Q: What surface does this antibody Fv cover on its target, a blue (type 1) copper domain-containing protein from Pseudomonadota?

Target: MLFFIFHNFAKKTMKKVILFVVSLMLATSLAYAKKPHGPKAIEVKVSVGTQDGKMQFIPNNLTFKRGNYYKLVITNPSSVDHYFTSDALATHVFTRKVEVMDSKGETIAEIHGSIHDMELKPGVSVAWYFFPMTKGKNLKLYCHKKGHEAHGMVGTIDIVGSLK

Starting Fv: VH: QVQLVQSGAEVKKPGASVKVSCKAFGYTFTDNFIHWVRQAPGQGLEWVGWIDPENGNTNYAQKFQGRVTMTRDTSISTAYMELSRLRSDDTAVYYCARGDLAYLLLDIWGQGTMVTVSS VL: DIQMTQSPSSVSASVGDRVTIACRASESLNNQLNWYQQRPGKAPQLLIYAASTLQSGVPSRFSGSGSGTDFTLTINSLQPEDFATYYCQQGLSLWLTFGGGTKLEIK

This is the structural model for those sequences.
């Protein structure tokens, strides 16, 4: 009776150890062989100003779906300083990061935090990575360089629950 | 009173340079672009370029690229235009004008500076 | 470059006449067109901006109209001081361009 109980106990313990080692091997094998991908960012492009000297956003309307992951590439192709300013967009999204890029497209700085306002010097590009969290329509986009908004350098941003 | 006052007439030989000044009165000099526009005798208006006095950024018409330099001295509210390698067809009245960025208009003009280029 | 074409190049008219001057742009400006008056021997002066808005101090006999690519300046009941050259100028691009001018002469 007693030796039979010890034999069954040891057998149960060894099965538990083997199952744990197999589970650990399987877990580490899965983690090593297949790293989960984050969502691929949807690239959207916008210009602040134009190469021929117009004070415009191109395009002047941006639409994002709530819950998607975006890479907004903002470029100043003009010879004049321009702002990309939207307090409303900044408060409606979770910003992952903003990357500042050189003329070859290489990242030279990375910014973390909520970004309300960016001034782009001539030839500069930035990439703003964000998730829209809150729906909104006709969210204001403008350039606050003196005279540019009054000239009509304005845009709108929509954050929608579903794309049409 | 808002006005732009330019330097006096100049006579130059071909190949020389000329530097015209434009002093601003009655407004904040760095608030507006200064444009330069020239007019040959009996001819129309020709845009030369602009300077942003706030930061010194410039943009020139392609015809003048490489021959014109626009500068400013914010301590005396003065813009400058220098034109080099003068030719006889550079003979013109040179105006400075204050630019309004809301409408891209020129609301205040200097009196003009006659530059004569002759052999 | 935005090209500006004015017509006619000159107009002969009498005091009291109505005159219309045309300006055409090579691309749509919406309403972003400015007009200048230049009297003989003087610097140009801003007359009309945003196609139809009179600058402060400009007499009501001046009017501007048009949008897109085609614009007109109208002078009703010409006065002696209106005999001058008129220029249009596009207000869309910081690379400013002017029309060739229209000289208004006394008949």
């Amino acid at each position: 009776m007693l030796f039979f109980i010890f034999h069954n106990f040891a057998k149960k313990t060894m099965k538990k150890v083997i199952l744990f080692v197999v589970s650990l091997m399987l877990a580490t094998s899965l983690a090593y062989a297949k790293k989960p991908h984050g969502p691929k960012a949807i690239e959207v492009k916008v210009s602040v100003g134009t190469q021929d000297g117009k004070m415009q956003f191109i395009p002047n309307n941006l639409t994002f779906k709530r819950g998607n992951y975006y890479k907004l590439v903002i470029t100043n192709p003009s010879s004049v300083d321009h702002y990309f300013t939207s307090d409303a967009l900044a408060t409606h999204v979770f910003t992952r990061k903003v990357e500042v890029m050189d003329s070859k497209g290489e990242t030279i700085a990375e910014i973390h935090g909520s970004i309300h306002d960016m001034e782009l010097k001539p030839g500069v590009s930035v990439a703003w990575y964000f998730f829209p969290m809150t729906k909104g329509k006709n969210l204001k986009l403008y350039c606050h360089k003196k005279g540019h908004e009054a000239h009509g350098m304005v845009g709108t941003i929509d954050i929608v629950g579903s794309l049409k | 009173q808002v006005q732009l006052v330019q330097s006096g007439a100049e006579v130059k030989k071909p190949g020389a340079s000329v530097k015209v000044s434009c002093k601003a009165f009655g407004y904040t000099f760095t608030d507006n672009f200064i444009h330069w526009v020239r007019q040959a005798p009996g001819q129309g208006l020709e845009w030369v370029g602009w300077i942003d006095p706030e930061n010194g950024n410039t943009n020139y018409a392609q015809k003048f690229q490489g021959r014109v330099t626009m500068t400013r001295d914010t301590s005396i509210s003065t813009a400058y235009m220098e034109l080099s390698r003068l030719r006889s067809d550079d003979t013109a009245v040179y105006y400075c004008a204050r630019g309004d960025l809301a409408y891209l208009l020129l609301d205040i003009w200097g009196q003009g500076t006659m530059v004569t280029v002759s052999s | 470059d935005i090209q500006m074409t004015q017509s006619p190049s000159s107009v002969s008219a009498s005091v009291g006449d109505r005159v219309t001057i045309a300006c055409r742009a090579s691309e749509s400006l919406n309403n972003q067109l400015n007009w200048y008056q230049q009297r003989p021997g003087k610097a140009p002066q801003l007359l009309i901006y945003a196609a139809s808005t009179l600058q402060s101090g400009v007499p009501s006999r001046f009017s501007g109209s048009g949008s897109g690519t085609d614009f007109t300046l109208t002078i009703n009941s010409l006065q002696p001081e209106d005999f001058a050259t008129y220029y249009c100028q596009q207000g869309l691009s910081l690379w400013l361009t002017f029309g060739g001018g229209t000289k208004l002469e006394i008949k």

A: Mostly loops: D52 to Q56, S79 to D81, P122 and K145 to G147, along with helical H148, A150 and H151. Numbering is sequential along each chain, and antibody residues are labelled heavy or light. All structures and binding effects here are computed, with no experimental measurements behind them.

Q: The start is our incumbent, the best design so far. What is the verdict on heavy D31T with light L92D/L94F?

A: Unfavourable; predicted binding drops sharply. Heavy D31 forms a salt bridge with target K146, light L92 rests against target K54, and light L94 against target G53 and V80. The mutant cannot be placed reliably, so its new contacts are unknown and no single mutation takes the blame.

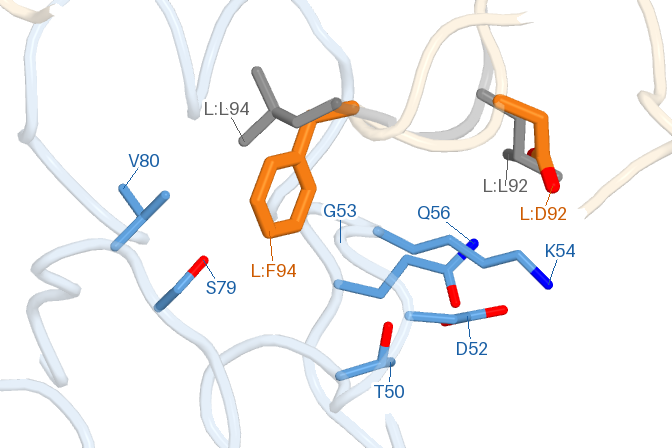
Light L92D/L94F overlaid on the incumbent's pose near target G53, K54 and V80, with old side chains gray, new ones orange and target residues blue. Dashes in these pictures mark polar contacts in a single prediction; the description keeps to bonds found in a majority of the models.

Q: Does heavy N57D/L101W/A102S gain or lose predicted affinity?

A: It loses predicted affinity. The original residues only graze the target: heavy N57 at D81, heavy L101 around M55 and H148, and heavy A102 around A150. Tryptophan may be too bulky, but the mutant's placement is uncertain and these faint contacts do not explain the loss.

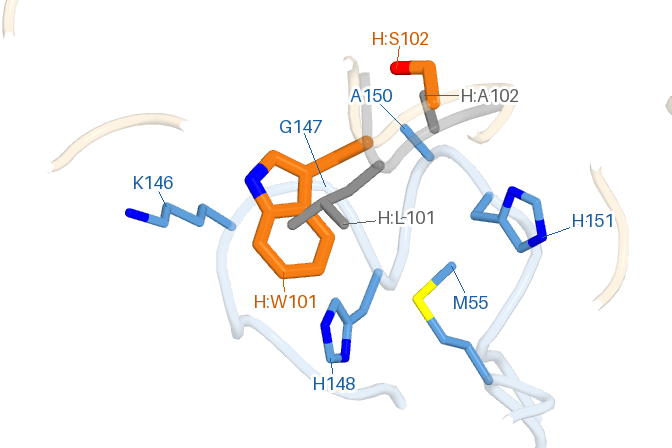
Heavy L101W/A102S beside target M55, H148, A150 and H151.

Q: I'm thinking about light L94F alone. Worth it?

A: Probably not; binding is predicted to fall steeply. Light L94 fits against target G53 and V80, with a backbone-to-backbone hydrogen bond to G53. No dependable structure emerges for the mutant, but a rigid aromatic ring plausibly crowds this close approach.

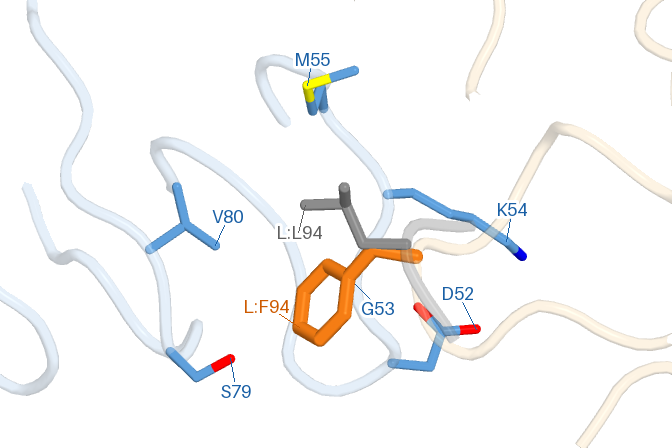
Light L94F overlaid on the incumbent's pose near target G53, M55 and V80.

Q: Does heavy N32S/D52G with light L92F show enhanced affinity in the predictions?

A: No, predicted affinity is greatly diminished. Neither heavy residue touches the target steadily, while light L92 leans on target K54. The ring could fit poorly, or glycine could loosen CDR-H2; with the mutant's position unresolved, both remain guesses.

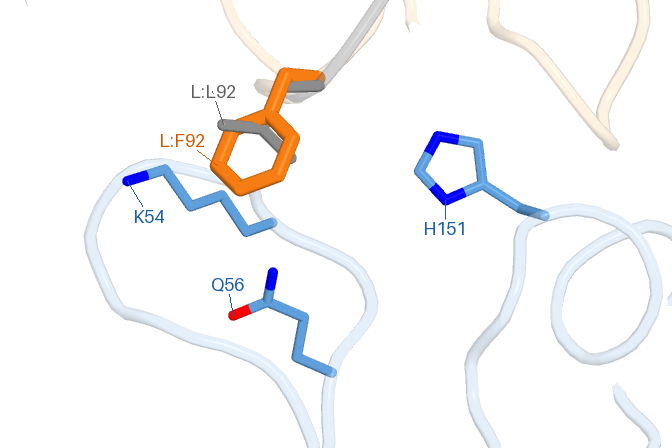
Light L92F overlaid on the incumbent's pose near target K54, Q56 and H151.

Q: Would one expect light L92D alone to bind less well than the incumbent?

A: Yes, much weaker binding is expected. Aspartate might seem a natural partner for target K54, yet no reliable arrangement results. Lysine also has a long hydrocarbon stem, and leucine's fit against it probably matters more than an opposite charge, which is costly to strip of water.

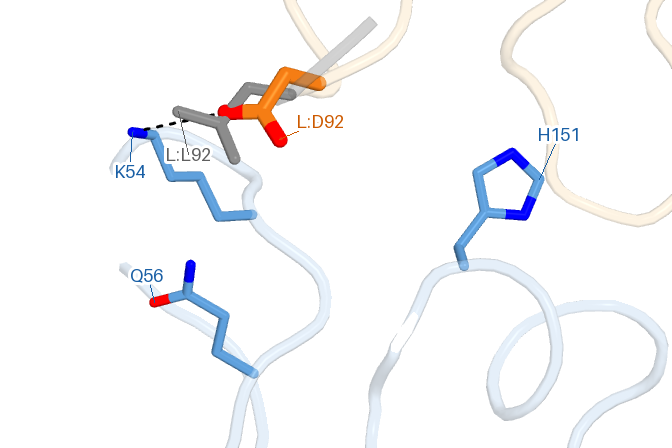
Light L92D beside target K54, Q56 and H151.

Q: How would you judge light Q32A/L92V/S93N?

A: Unfavourably; computed binding goes far down. Light Q32 hydrogen-bonds to target H151, and light S93 to the backbone of target D52. Alanine lacks the amide, asparagine changes the reach, and valine shortens the side chain facing target K54. The new contacts are uncertain and the effects inseparable.

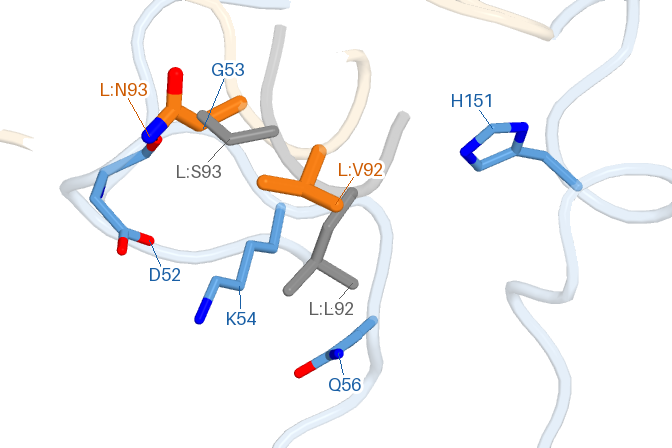
Light L92V/S93N beside target D52, G53 and K54.

Q: Is heavy N55W/N59T/L101Q predicted to gain or lose affinity?

A: It is predicted to lose a great deal. Heavy N55 and N59 hydrogen-bond to target D81 and S79 respectively, whereas heavy L101 only brushes the surface. Disrupting those polar pairings is a plausible cause, though there is no trustworthy mutant structure to confirm it.

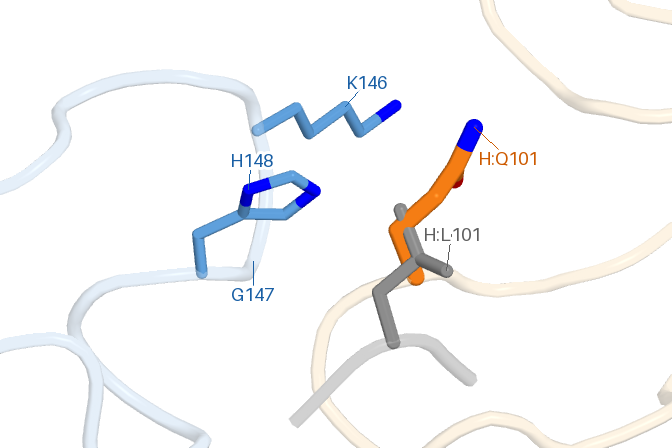
Heavy L101Q beside target K146, G147 and H148.

Q: Is light S93G worth a try?

A: Probably not; a large fall in binding is predicted. Light S93 hydrogen-bonds to the backbone of target D52, and the mutant finds no definite placement. Glycine removes the hydroxyl and adds flexibility, either of which could unsettle CDR-L3 against that loop.

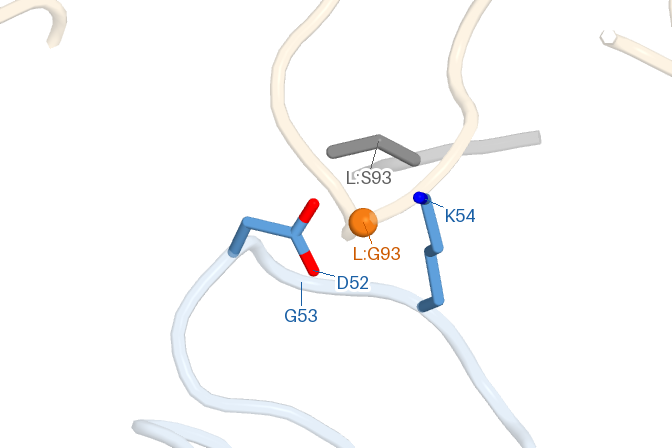
Light S93G overlaid on the incumbent's pose near target D52, G53 and K54.

Q: Does heavy D52W enhance modelled affinity?

A: No, modelled affinity is severely diminished. Contacts do not explain this, since heavy D52 has no steady partner on the target and the mutant's placement is unclear. Perhaps the small aspartate supports the shape of CDR-H2, or tryptophan lacks room.

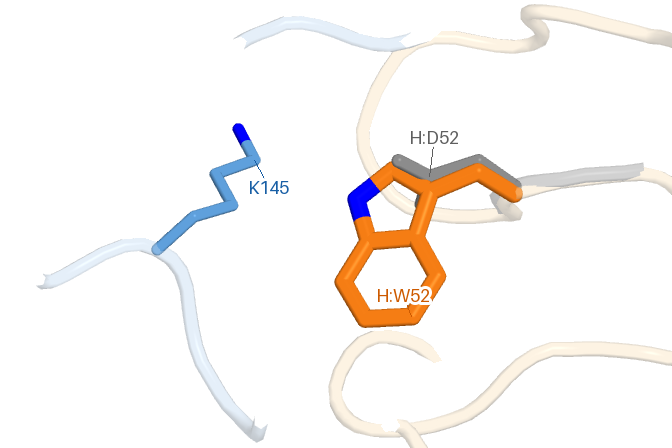
Heavy D52W overlaid on the incumbent's pose near target K145.

Q: Should we anticipate weaker binding from light E27D/L92A/S93L?

A: Yes, far weaker binding is anticipated. Target K54 is held by a salt bridge from light E27 and by packing from light L92, and both side chains get shorter. Light S93 also loses its hydroxyl beside target D52. Any of these could contribute, and the resulting geometry is unknown.

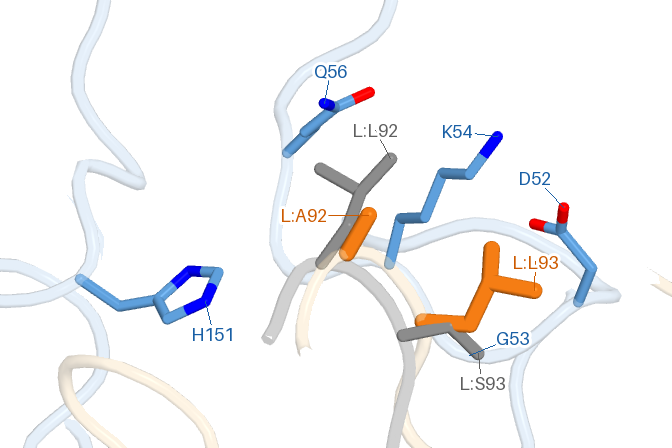
Light L92A/S93L overlaid on the incumbent's pose near target D52, G53 and K54.

Q: What verdict would you give heavy W50F/E54R/A102W?

A: Unfavourable; predicted binding drops a long way. Heavy W50 covers target V80, heavy E54 pairs with target K145, and heavy A102 skims target G147, A150 and H151. A smaller ring, a repelling charge and added bulk are all suspects, with no reliable structure to decide among them.

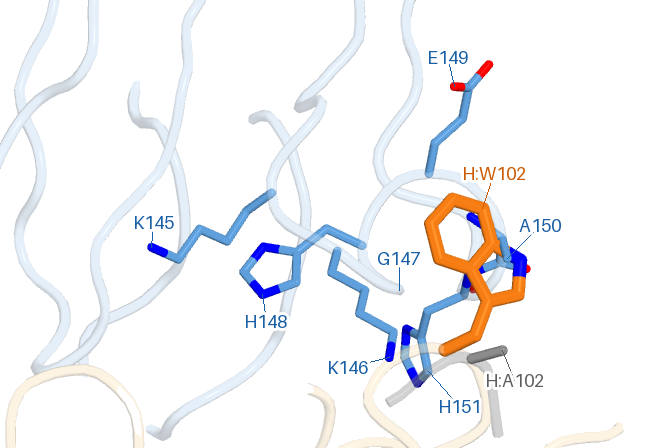
Heavy A102W overlaid on the incumbent's pose near target G147, A150 and H151.

Q: Does computed affinity rise or fall for heavy N32V/Y103T with light L92F?

A: Computed affinity falls sharply. Heavy N32 makes no lasting contact, heavy Y103 just reaches target H151, and light L92 lies against target K54. The new interface is unresolved. Light L92F again appears in a poor mutant, but it is not tested alone.

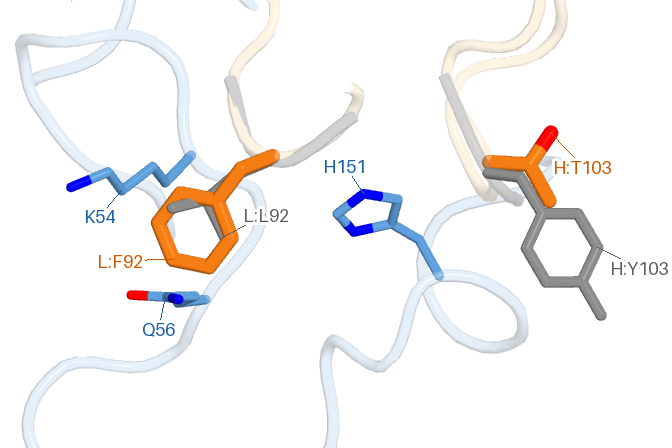
Light L92F and heavy Y103T overlaid on the incumbent's pose near target K54, Q56 and H151.

Q: How about heavy E54Q/A102T with light L94T? Worth it?

A: Probably, yes. A gain in binding is predicted, and this mutant becomes the incumbent. Where alanine hardly reaches, heavy T102 sits against target A150 and makes a backbone hydrogen bond to target H151. Light T94 keeps the backbone bond with target G53 and trades leucine's packing for further hydrogen bonding there. Heavy Q54 gives up the salt bridge to target K145.

Elsewhere, heavy L101 settles against target M55, and light W95 against target Q51 and G53. Threonine's modest size may suit both sites, but the credit belongs to the combination.

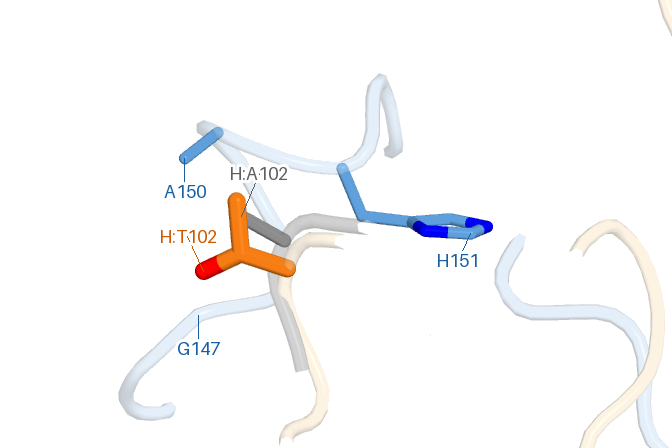
Heavy A102T beside target G147, A150 and H151.

Q: Does adding light Q32L enhance predicted affinity over this incumbent?

A: Yes, predicted affinity is enhanced, and the mutation is carried forward. Glutamine hydrogen-bonds to the side chain and backbone of target H151, whereas leucine packs against that residue. Histidine's ring offers a flat face, and covering it may be worth more than hydrogen bonds that compete with water.

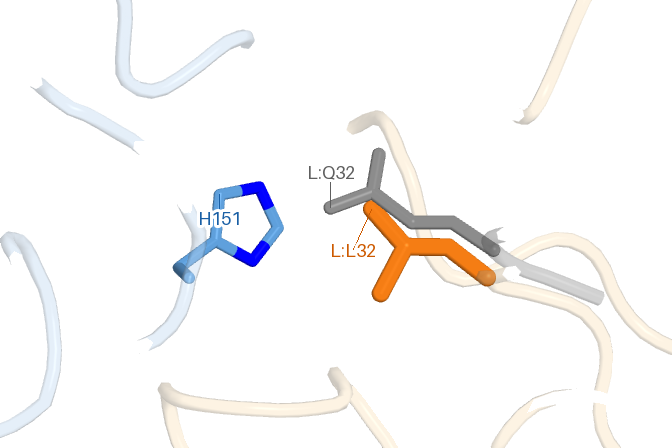
Light Q32L beside target H151.

Q: Would you expect heavy T102W with light G91T/W95N to bind less well?

A: Yes, much weaker binding is expected, so the incumbent stays. Heavy T102 engages target A150 and H151, light G91 grazes target H151, and light W95 lies on target Q51 and D52. The mutant's contacts are undetermined. Tryptophan at heavy 102 again accompanies a large loss, which suggests limited room without proving it.

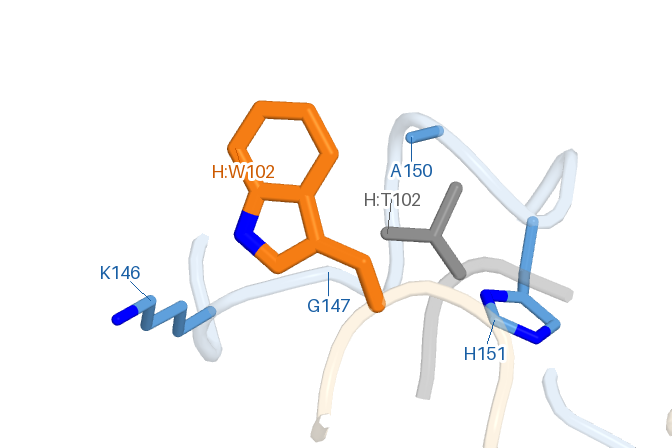
Heavy T102W beside target G147, A150 and H151.

Q: And your verdict on heavy L101G with light T94L/W95L?

A: Favourable; predicted binding goes up, making this the incumbent. Heavy L101 had been packing against target M55 and H148, with a backbone hydrogen bond to target H151; glycine only skims them. Light 94 returns to leucine, keeping the backbone bond with target G53 and exchanging threonine's extra hydrogen bonding for contact with target M55. Light L95 still rests on target D52 but no longer on Q51.

Light L94 may take over M55 as heavy 101 vacates it, though no mutant isolates that exchange.

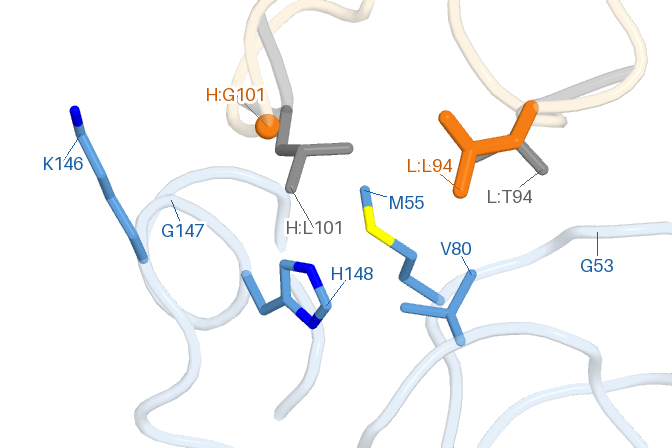
Heavy L101G and light T94L beside target G53, M55, V80 and H148.

Q: Which design ranks highest overall?

A: This last incumbent, predicted to bind far better than the start. It carries heavy E54Q/L101G/A102T and light Q32L/W95L, and its interface is modelled with confidence.

Final Fv: VH: QVQLVQSGAEVKKPGASVKVSCKAFGYTFTDNFIHWVRQAPGQGLEWVGWIDPQNGNTNYAQKFQGRVTMTRDTSISTAYMELSRLRSDDTAVYYCARGDGTYLLLDIWGQGTMVTVSS VL: DIQMTQSPSSVSASVGDRVTIACRASESLNNLLNWYQQRPGKAPQLLIYAASTLQSGVPSRFSGSGSGTDFTLTINSLQPEDFATYYCQQGLSLLLTFGGGTKLEIK

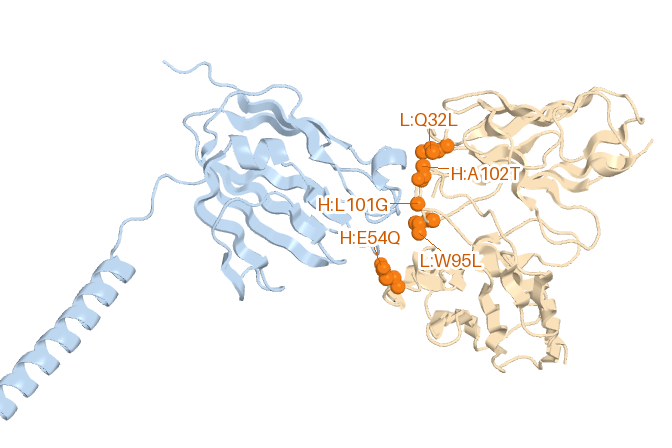
The whole final complex, with the target pale blue, the binder pale orange and side chains that differ from the start as orange spheres.

Q: So what does this target want from a binder?

A: The predictions favour a close fit of CDR-L3 along target D52 to M55. That means leucine at light 92 against K54, serine at light 93 bonding to the D52 backbone, and leucine at light 94 meeting G53 and M55, although threonine also serves there in combination. Light E27 pairs with target K54, and light L95 covers target D52.

At target A150 and H151, they favour leucine over glutamine at light 32 and, less certainly, threonine at heavy 102, while heavy L104 spans target M55 and H151. Aromatic heavy F33 and W50 cover target V80, with heavy N55 bonding to target D81 and heavy N59 against target S79.

They disfavour aspartate at light 92, glycine at light 93, phenylalanine at light 94 and tryptophan at heavy 52, each very costly alone. Tryptophan at heavy 101 or 102 and phenylalanine at light 92 also look risky, though that evidence comes only from combined mutations.